# Substitutions in a helical minibinder against a YCII-related protein

The target was a bacterial YCII-related domain-containing protein, or possibly one domain of it: MYILLLTYTAPLEAVDAELEAHKVWVGEHFATGAFVLAGRRVPRSGGFILATGLAREALDRIIAADPFVTAGVAVYDVYEVAPTKAADALKGLLPAD

The starting binder was an 87-residue miniprotein: GIEELEERLRELRRALAAAETAEEYVRVDGEHRRAFAEKWQLLIEGEEDPERREYLKEIFKGAEKNQERNARRMRRILAREEARARQ

The predicted pose of the binder on its target:
């Protein structure tokens, strides 16, 4: 599982110009199950995504295609994590026994 | 106009995501970066305030640096995938 931290590298006007395309890209990866949670950072400086069920190389290809990244208005930091505990609604994210 | 460039940019982003070789990625990335530059040129030329215009130029320069870095990274990823596919 991966934690993706997205950080804006441009003013919000430039980021907002790419926002609709970014939302489409996010939705596509939710539809496949690669993304399982996403949100905006507080205060507004970027976002986060929880990604699962894929190798790091496949994730890197997905990240490089983010419209925010292709437009050069944001960058990602990627942290690999191994979940060990989850609330009942999220137990499907834990590794199998 | 800007609307046409936005649609073209969406199409080129899909083509970037679909690129299977480093050579294809580089070609599509060149088209994408040119269309992106055309959009920003229109935004910059349309700005009447000289200080605002210079600000827009700085934003565009920063975006270009990030685009170049992303293109280099993606080219390396695809080159490694191509090499593994030949084994």
């Amino acid at each position: 599982m991966y934690i993706l931290l997205l950080t804006y590298t441009a003013p919000l006007e430039a980021v907002d110009a790419e926002l609709e395309a970014h939302k489409v890209w996010v939705g596509e990866h939710f539809a496949t199950g690669a993304f399982v949670l996403a949100g905006r950072r507080v205060p507004r400086s970027g976002g986060f995504i929880l990604a699962t069920g894929l190798a790091r190389e496949a994730l890197d290809r997905i990240i490089a295609a983010d419209p925010f990244v292709t437009a050069g208005v944001a960058v990602y930091d990627v942290y690999e994590v191994a979940p060990t505990k989850a609330a009942d609604a999220l137990k499907g994210l834990l590794p199998a026994d | 106009g800007i609307e046409e460039l936005e649609e073209r940019l969406r199409e080129l982003r899909r083509a970037l995501a679909a690129a299977e070789t480093a050579e294809e990625y580089v070609r599509v990335d060149g088209e994408h970066r040119r269309a992106f530059a055309e959009k920003w040129q229109l935004l910059i030329e349309g700005e009447e305030d000289p200080e605002r215009r210079e600000y827009l130029k700085e934003i565009f320069k920063g975006a270009e640096k990030n685009q170049e870095r992303n293109a280099r990274r993606m080219r390396r990823i695809l080159a490694r995938e191509e090499a593994r596919a030949r084994q």

The site centred on the target helix carrying Ala64, Pro67, Val69, Thr70 and Ala71, and on the loop at Gly72, where small side chains left the backbone accessible. The target's charged Glu57, Asp60 and Arg61 lay at one end, and its Thr9, Pro11, Ala14 and Glu18 at the other. Binder helix 3 ran the length of this surface, supported by helices 1 and 2.

All structures and binding outcomes here were computed, not measured in an assay. Each round made substitutions in the best binder so far, called the template.

## Helix 3 and the middle of the site

Round 1 changed methionine 74 to tryptophan, and binding was likely to be poorer. Methionine had rested against target Arg61 and Ala64, whereas the variant could not be placed reliably. A rigid ring may have fitted less well than a flexible chain.

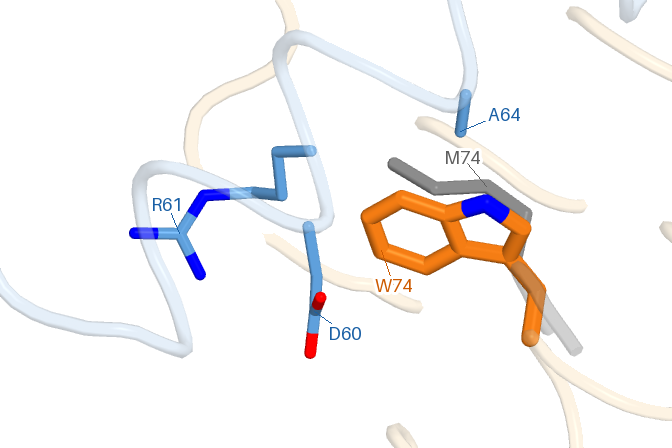
Methionine 74 to tryptophan, with the old side chain gray, the new one orange, and target Asp60, Arg61 and Ala64 blue. Only one of the repeated predictions is pictured each time, with dashes for its possible hydrogen bonds; the text goes by what most predictions agree on, which may be fewer bonds.

After round 2 changed alanine 63 to valine, asparagine 66 to leucine and asparagine 70 to phenylalanine, the binder was predicted to hold on more loosely than the template. Binder Ala63 had lain against target Gly72, Asn66 had hydrogen-bonded to target Thr9 and the Gly72 backbone, and Asn70 to the backbone of target Ala64. No dependable pose emerged, perhaps because hydrophobic side chains could not supply those bonds.

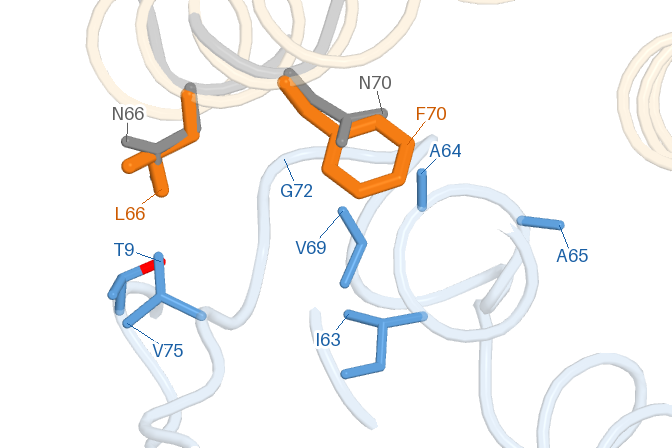
Asparagine 66 to leucine and asparagine 70 to phenylalanine, overlaid on the template's pose near target Thr9, Ala64, Val69 and Gly72.

Under round 3's substitutions, lysine 39 to tryptophan and asparagine 70 to tyrosine, predicted affinity went down. The binder gave up the charge that had paired with target Glu18, along with a compact backbone partner for target Ala64. The resulting arrangement was uncertain, and either change could have been responsible.

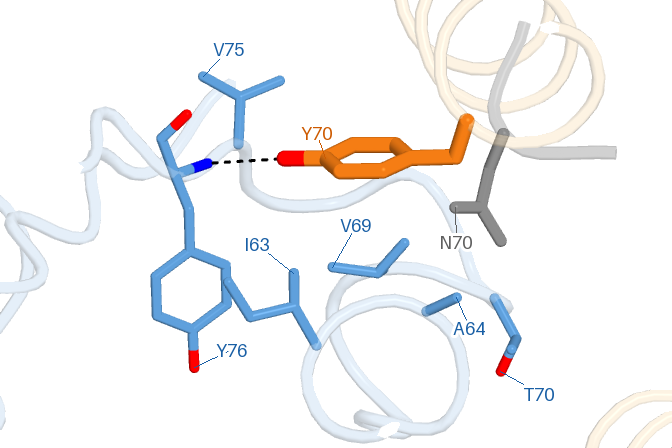
Asparagine 70 to tyrosine near target Ala64, Val69 and Thr70.

When round 4 changed glutamine 67 to asparagine, the interaction was expected to weaken. Glutamine had hydrogen-bonded to the backbone of target Thr70 and leaned on target Ala71. Asparagine offered the same amide one carbon shorter, so reach may have mattered, although the model was too uncertain to show it.

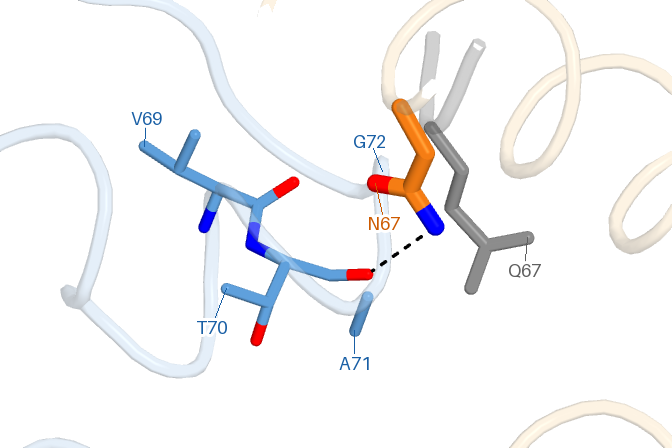
Glutamine 67 to asparagine beside target Thr70 and Ala71.

With glutamine 67 changed to tyrosine and asparagine 70 to alanine in round 5, binding was likely to be comparable. Both positions lost their hydrogen bonds: the tyrosine lay against target Thr70, and the alanine only grazed target Val69. Binder Arg13 lost its salt bridge to target Glu18, while binder Arg14 gained one to target Glu28. New contacts may have offset the losses, but the template was retained.

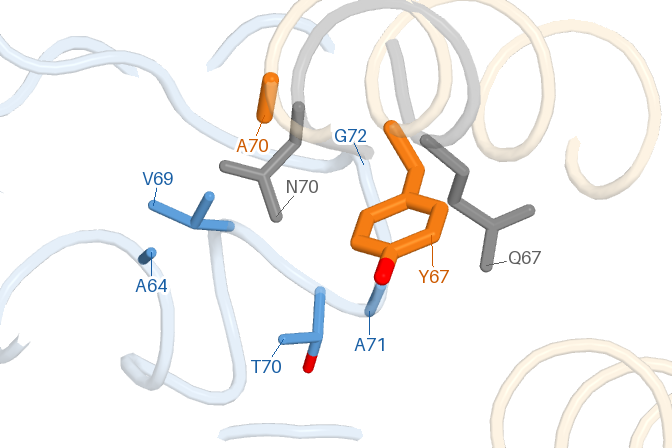
Glutamine 67 to tyrosine and asparagine 70 to alanine near target Val69, Thr70 and Ala71.

After round 6 changed asparagine 66 to alanine, the binder was predicted to hold on about as tightly as the template, which stayed in place. Alanine could not reproduce the hydrogen bonds to target Thr9 and Gly72, and its pose was unresolved, so the contacts did not explain this tolerance.

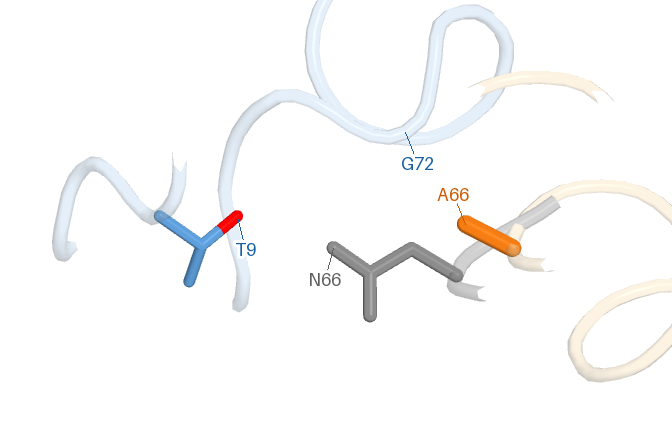
Asparagine 66 to alanine beside target Thr9 and Gly72.

## The charged flanks and the binder's outer surface

Round 7 changed phenylalanine 36 to tyrosine, arginine 69 to glutamate and methionine 74 to arginine, and predicted affinity went up sharply. This became the template. Binder Tyr36 kept the ring contact with target Ala71 and added packing and a hydrogen bond to target Glu18, a good partner for a hydroxyl. Binder Glu69 gave up a marginal contact with target Val75.

Binder Arg74 replaced methionine's packing with a positive charge near target Arg61, hardly an obvious benefit. Elsewhere, binder Gln67 and Asn70 gained hydrogen bonds to the backbones of target Ala71 and Val69 respectively, while packing against target Pro11 and binder Arg13's salt bridge were lost. The tyrosine offered a plausible explanation, but its share was not isolated.

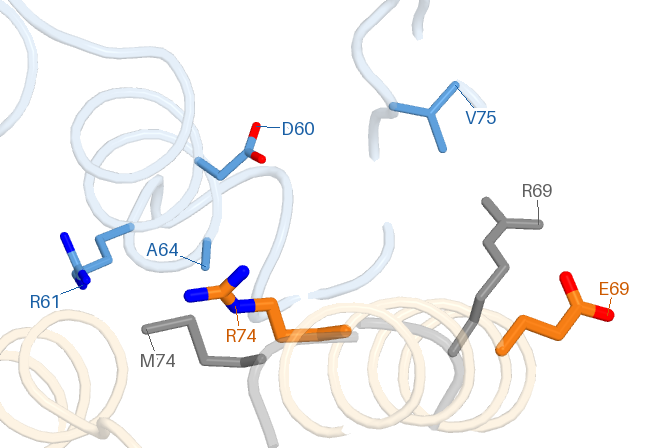
Methionine 74 to arginine and arginine 69 to glutamate, with target Asp60, Arg61, Ala64 and Val75.

When round 8 changed glutamate 7 to alanine and glutamate 64 to lysine, the interaction was expected to strengthen, and both were carried forward. Neither position touched the target consistently, before or after. Binder Asn66 gained a bond to the backbone of target Thr9 and binder Arg74 settled against target Asp60, while binder Gln67 lost its bond to target Ala71. The benefit was presumably indirect, perhaps from carrying less negative charge toward a site rich in acidic residues.

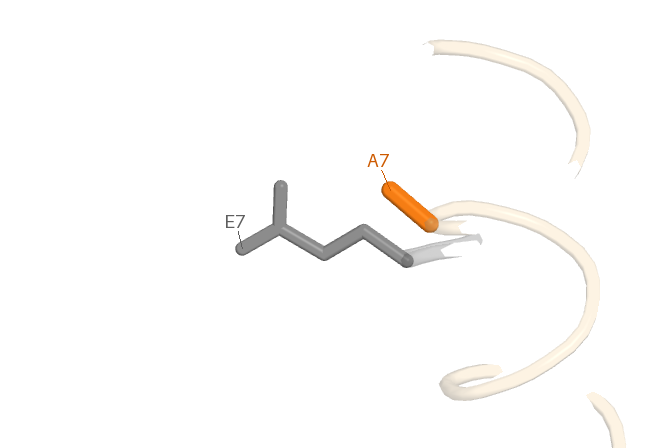
Glutamate 7 to alanine, with no target residue near enough to draw.

## The binder loop and the polar contacts

With glutamate 20 changed to isoleucine and asparagine 70 to aspartate in round 9, binding was likely to be far poorer. Binder Glu20 had only brushed target Arg61, but Asn70 had bonded to the backbone of target Val69. The variant had no trustworthy pose. Aspartate's inability to donate a hydrogen bond to a backbone carbonyl was one possible cause.

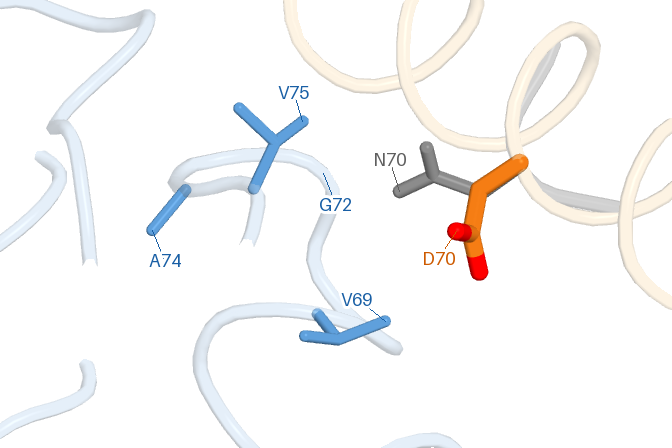
Asparagine 70 to aspartate, overlaid on the template's pose near target Val69 and Gly72.

After round 10 changed alanine 19 to leucine, glutamate 20 to aspartate and tyrosine 55 to phenylalanine, the binder was predicted to hold on far more loosely. Binder Ala19 had made a backbone hydrogen bond to target Arg61, which binder Glu20 skimmed, and binder Tyr55 had just reached target Pro11 and Glu13. The loop may have been disturbed, but without a reliable model the cause remained open.

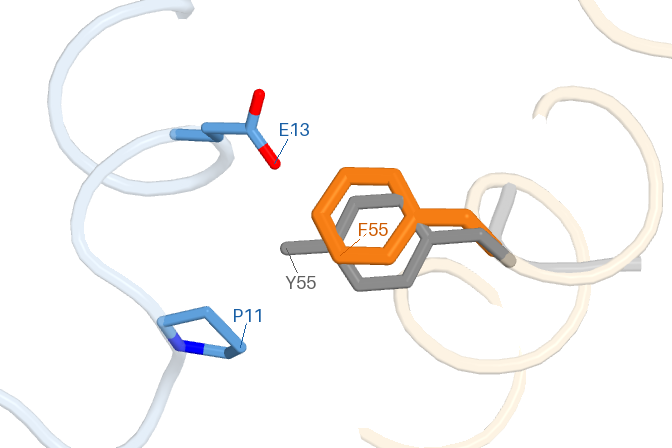
Tyrosine 55 to phenylalanine, overlaid on the template's pose beside target Pro11 and Glu13.

Round 11 again changed asparagine 66 to alanine, and predicted affinity went down steeply. The amide had by now been bonding to the backbones of target Thr9 and Gly72 as well as to the threonine side chain, and no convincing pose formed without it. The contrast with round 6 suggested that this template depended more on the asparagine: a tolerated substitution need not stay tolerated as a design changes.

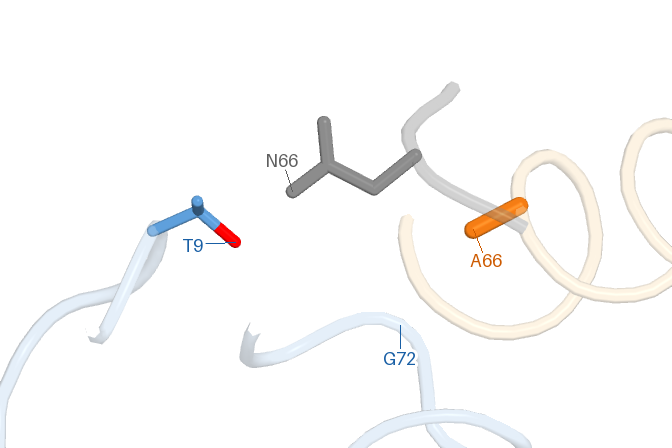
Asparagine 66 to alanine, with target Thr9 and Gly72.

When round 12 changed glutamate 20 to tyrosine and asparagine 66 to leucine, the interaction was expected to weaken greatly. The tyrosine made fuller contact with target Arg61, and the leucine nestled against target Thr9, Gly72 and Val75. This packing apparently could not repay the loss of the asparagine's hydrogen bonds and of binder Arg74's contact with target Asp60.

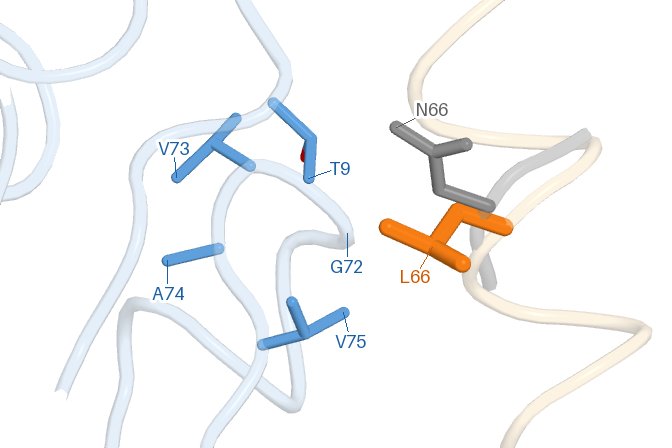
Asparagine 66 to leucine among target Thr9, Gly72 and Val75.

With lysine 39 changed to aspartate and glutamate 81 to proline in round 13, binding was likely to be far poorer. The binder adopted a different pose, in which its residue 39 paired with target Arg61 instead of Glu18 and its residue 81 left target Glu57. Charge reversal probably disfavored the old arrangement, and proline may also have distorted helix 3.

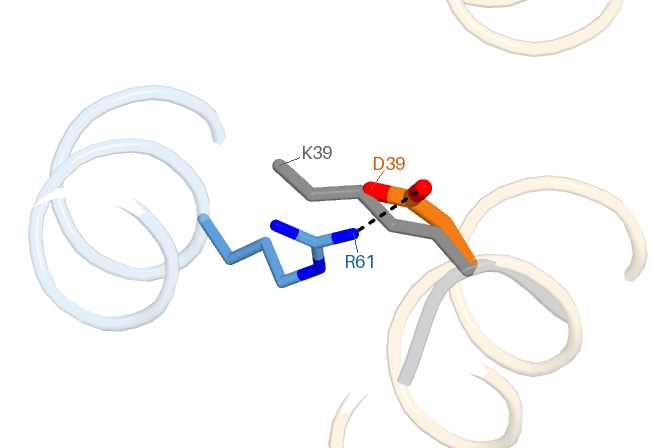
Lysine 39 to aspartate beside target Arg61, with the old binder overlaid on the new pose.

After round 14 changed arginine 13 to proline and tyrosine 36 to phenylalanine, the modelled hold was far looser than the template's. The arginine had lain across target Pro67 and Thr70, and the tyrosine had hydrogen-bonded to target Glu18. The variant's placement was uncertain, and a proline within helix 1, the missing hydroxyl or both could have been to blame.

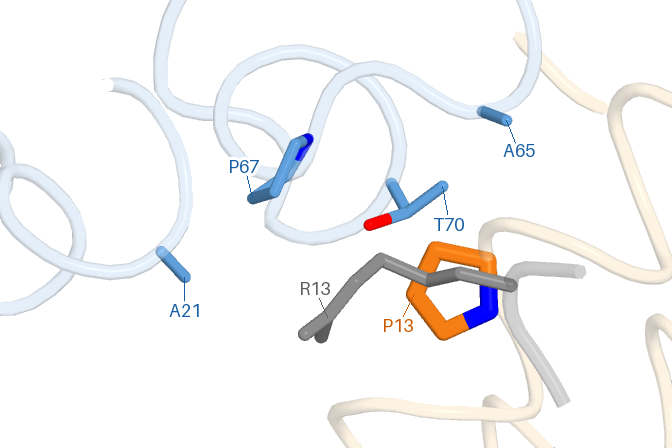
Arginine 13 to proline, overlaid on the template's pose near target Pro67 and Thr70.

## Along the binding face of helix 3

Under round 15's substitution, alanine 63 to leucine, predicted affinity went up substantially, and the variant became the template. Alanine had lightly touched target Ala71 and Gly72, and leucine extended that light contact to target Ala10, Ala14 and Val73. Binder Asn70 also gained packing against target Val69, and binder Arg73 bonded to the backbone of target Tyr76. Leucine, the sole change, may have covered a shallow nonpolar patch and seated the helix better.

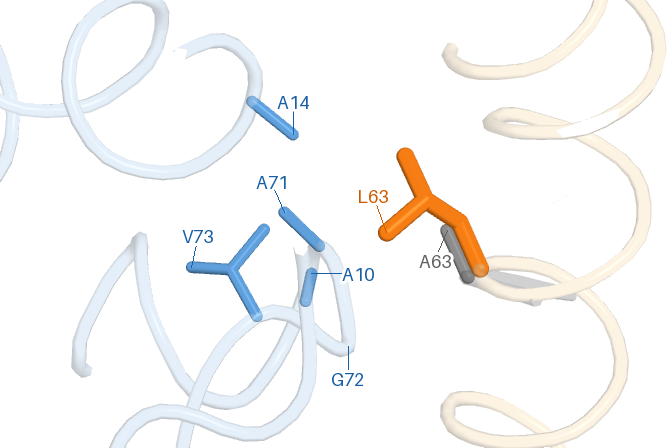
Alanine 63 to leucine among target Ala10, Ala14, Ala71, Gly72 and Val73.

When round 16 changed arginine 13 to leucine, asparagine 70 to tyrosine and arginine 74 to tyrosine, the interaction was expected to weaken. Binder Leu13 kept target Pro67 and Thr70 but lost Ala65. Binder Tyr70 met target Val69 without the backbone bond, and binder Tyr74 kept target Ala64 but lost Asp60 and Arg61. Binder Lys39's salt bridge also disappeared, so lost polar contacts may have contributed.

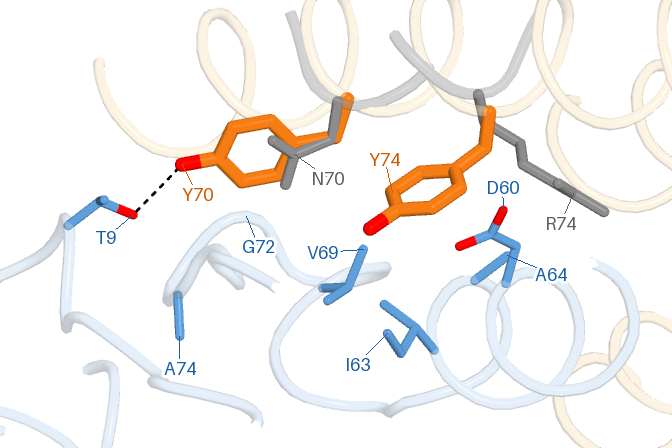
Asparagine 70 and arginine 74 to tyrosine, near target Asp60, Ala64 and Val69.

With glutamine 67 changed to methionine and glutamate 81 to glutamine in round 17, binding was likely to be far poorer. Methionine lay against target Thr70 and Ala71 but lacked the backbone hydrogen bond. Binder Gln81 removed a negative charge near target Glu57 and Asp60, yet scarcely reached the former. Binder Ala19 and Arg73 lost their hydrogen bonds too, suggesting that the effects spread along the interface.

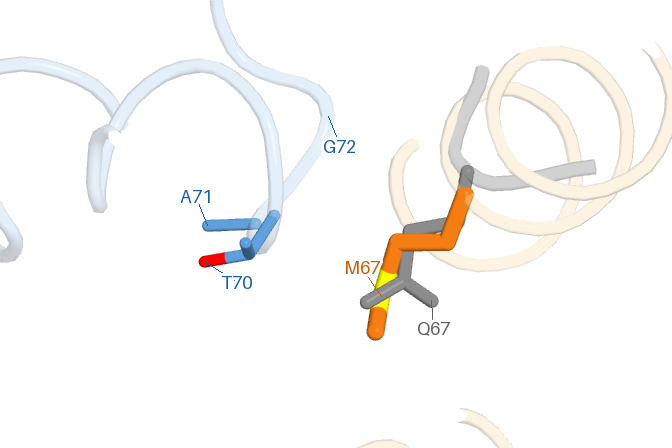
Glutamine 67 to methionine beside target Thr70, Ala71 and Gly72.

## The whole interface

The best design came from round 15 and was predicted to bind far better than the start: GIEELEARLRELRRALAAAETAEEYVRVDGEHRRAYAEKWQLLIEGEEDPERREYLKEIFKGLKKNQEENARRRRRILAREEARARQ

It carried glutamate 7 to alanine, phenylalanine 36 to tyrosine, alanine 63 to leucine, glutamate 64 to lysine, arginine 69 to glutamate and methionine 74 to arginine.

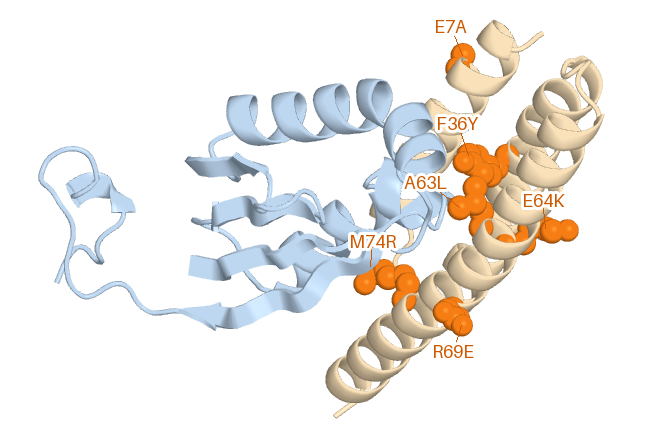
The final complex, with the target pale blue, the binder pale orange and side chains differing from the start as orange spheres.

The predictions favored amide side chains at binder positions 66, 67 and 70, hydrogen-bonding to the target's exposed backbone at Thr9, Val69, Thr70 and Gly72, with a nonpolar leucine at binder position 63. Around this core, they favored a design in which binder Tyr36 and Lys39 offered a hydroxyl and a positive charge to target Glu18, while binder arginines 13, 73 and 74 supplied long, flexible side chains.

They generally disfavored replacing the central amides with hydrophobic groups, although the starting template tolerated some such changes, and they disfavored shortening binder Gln67 or placing an aromatic ring at binder position 74. Helical prolines and aspartate at binder position 39 or 70 also looked best avoided, though these were tested only alongside other substitutions.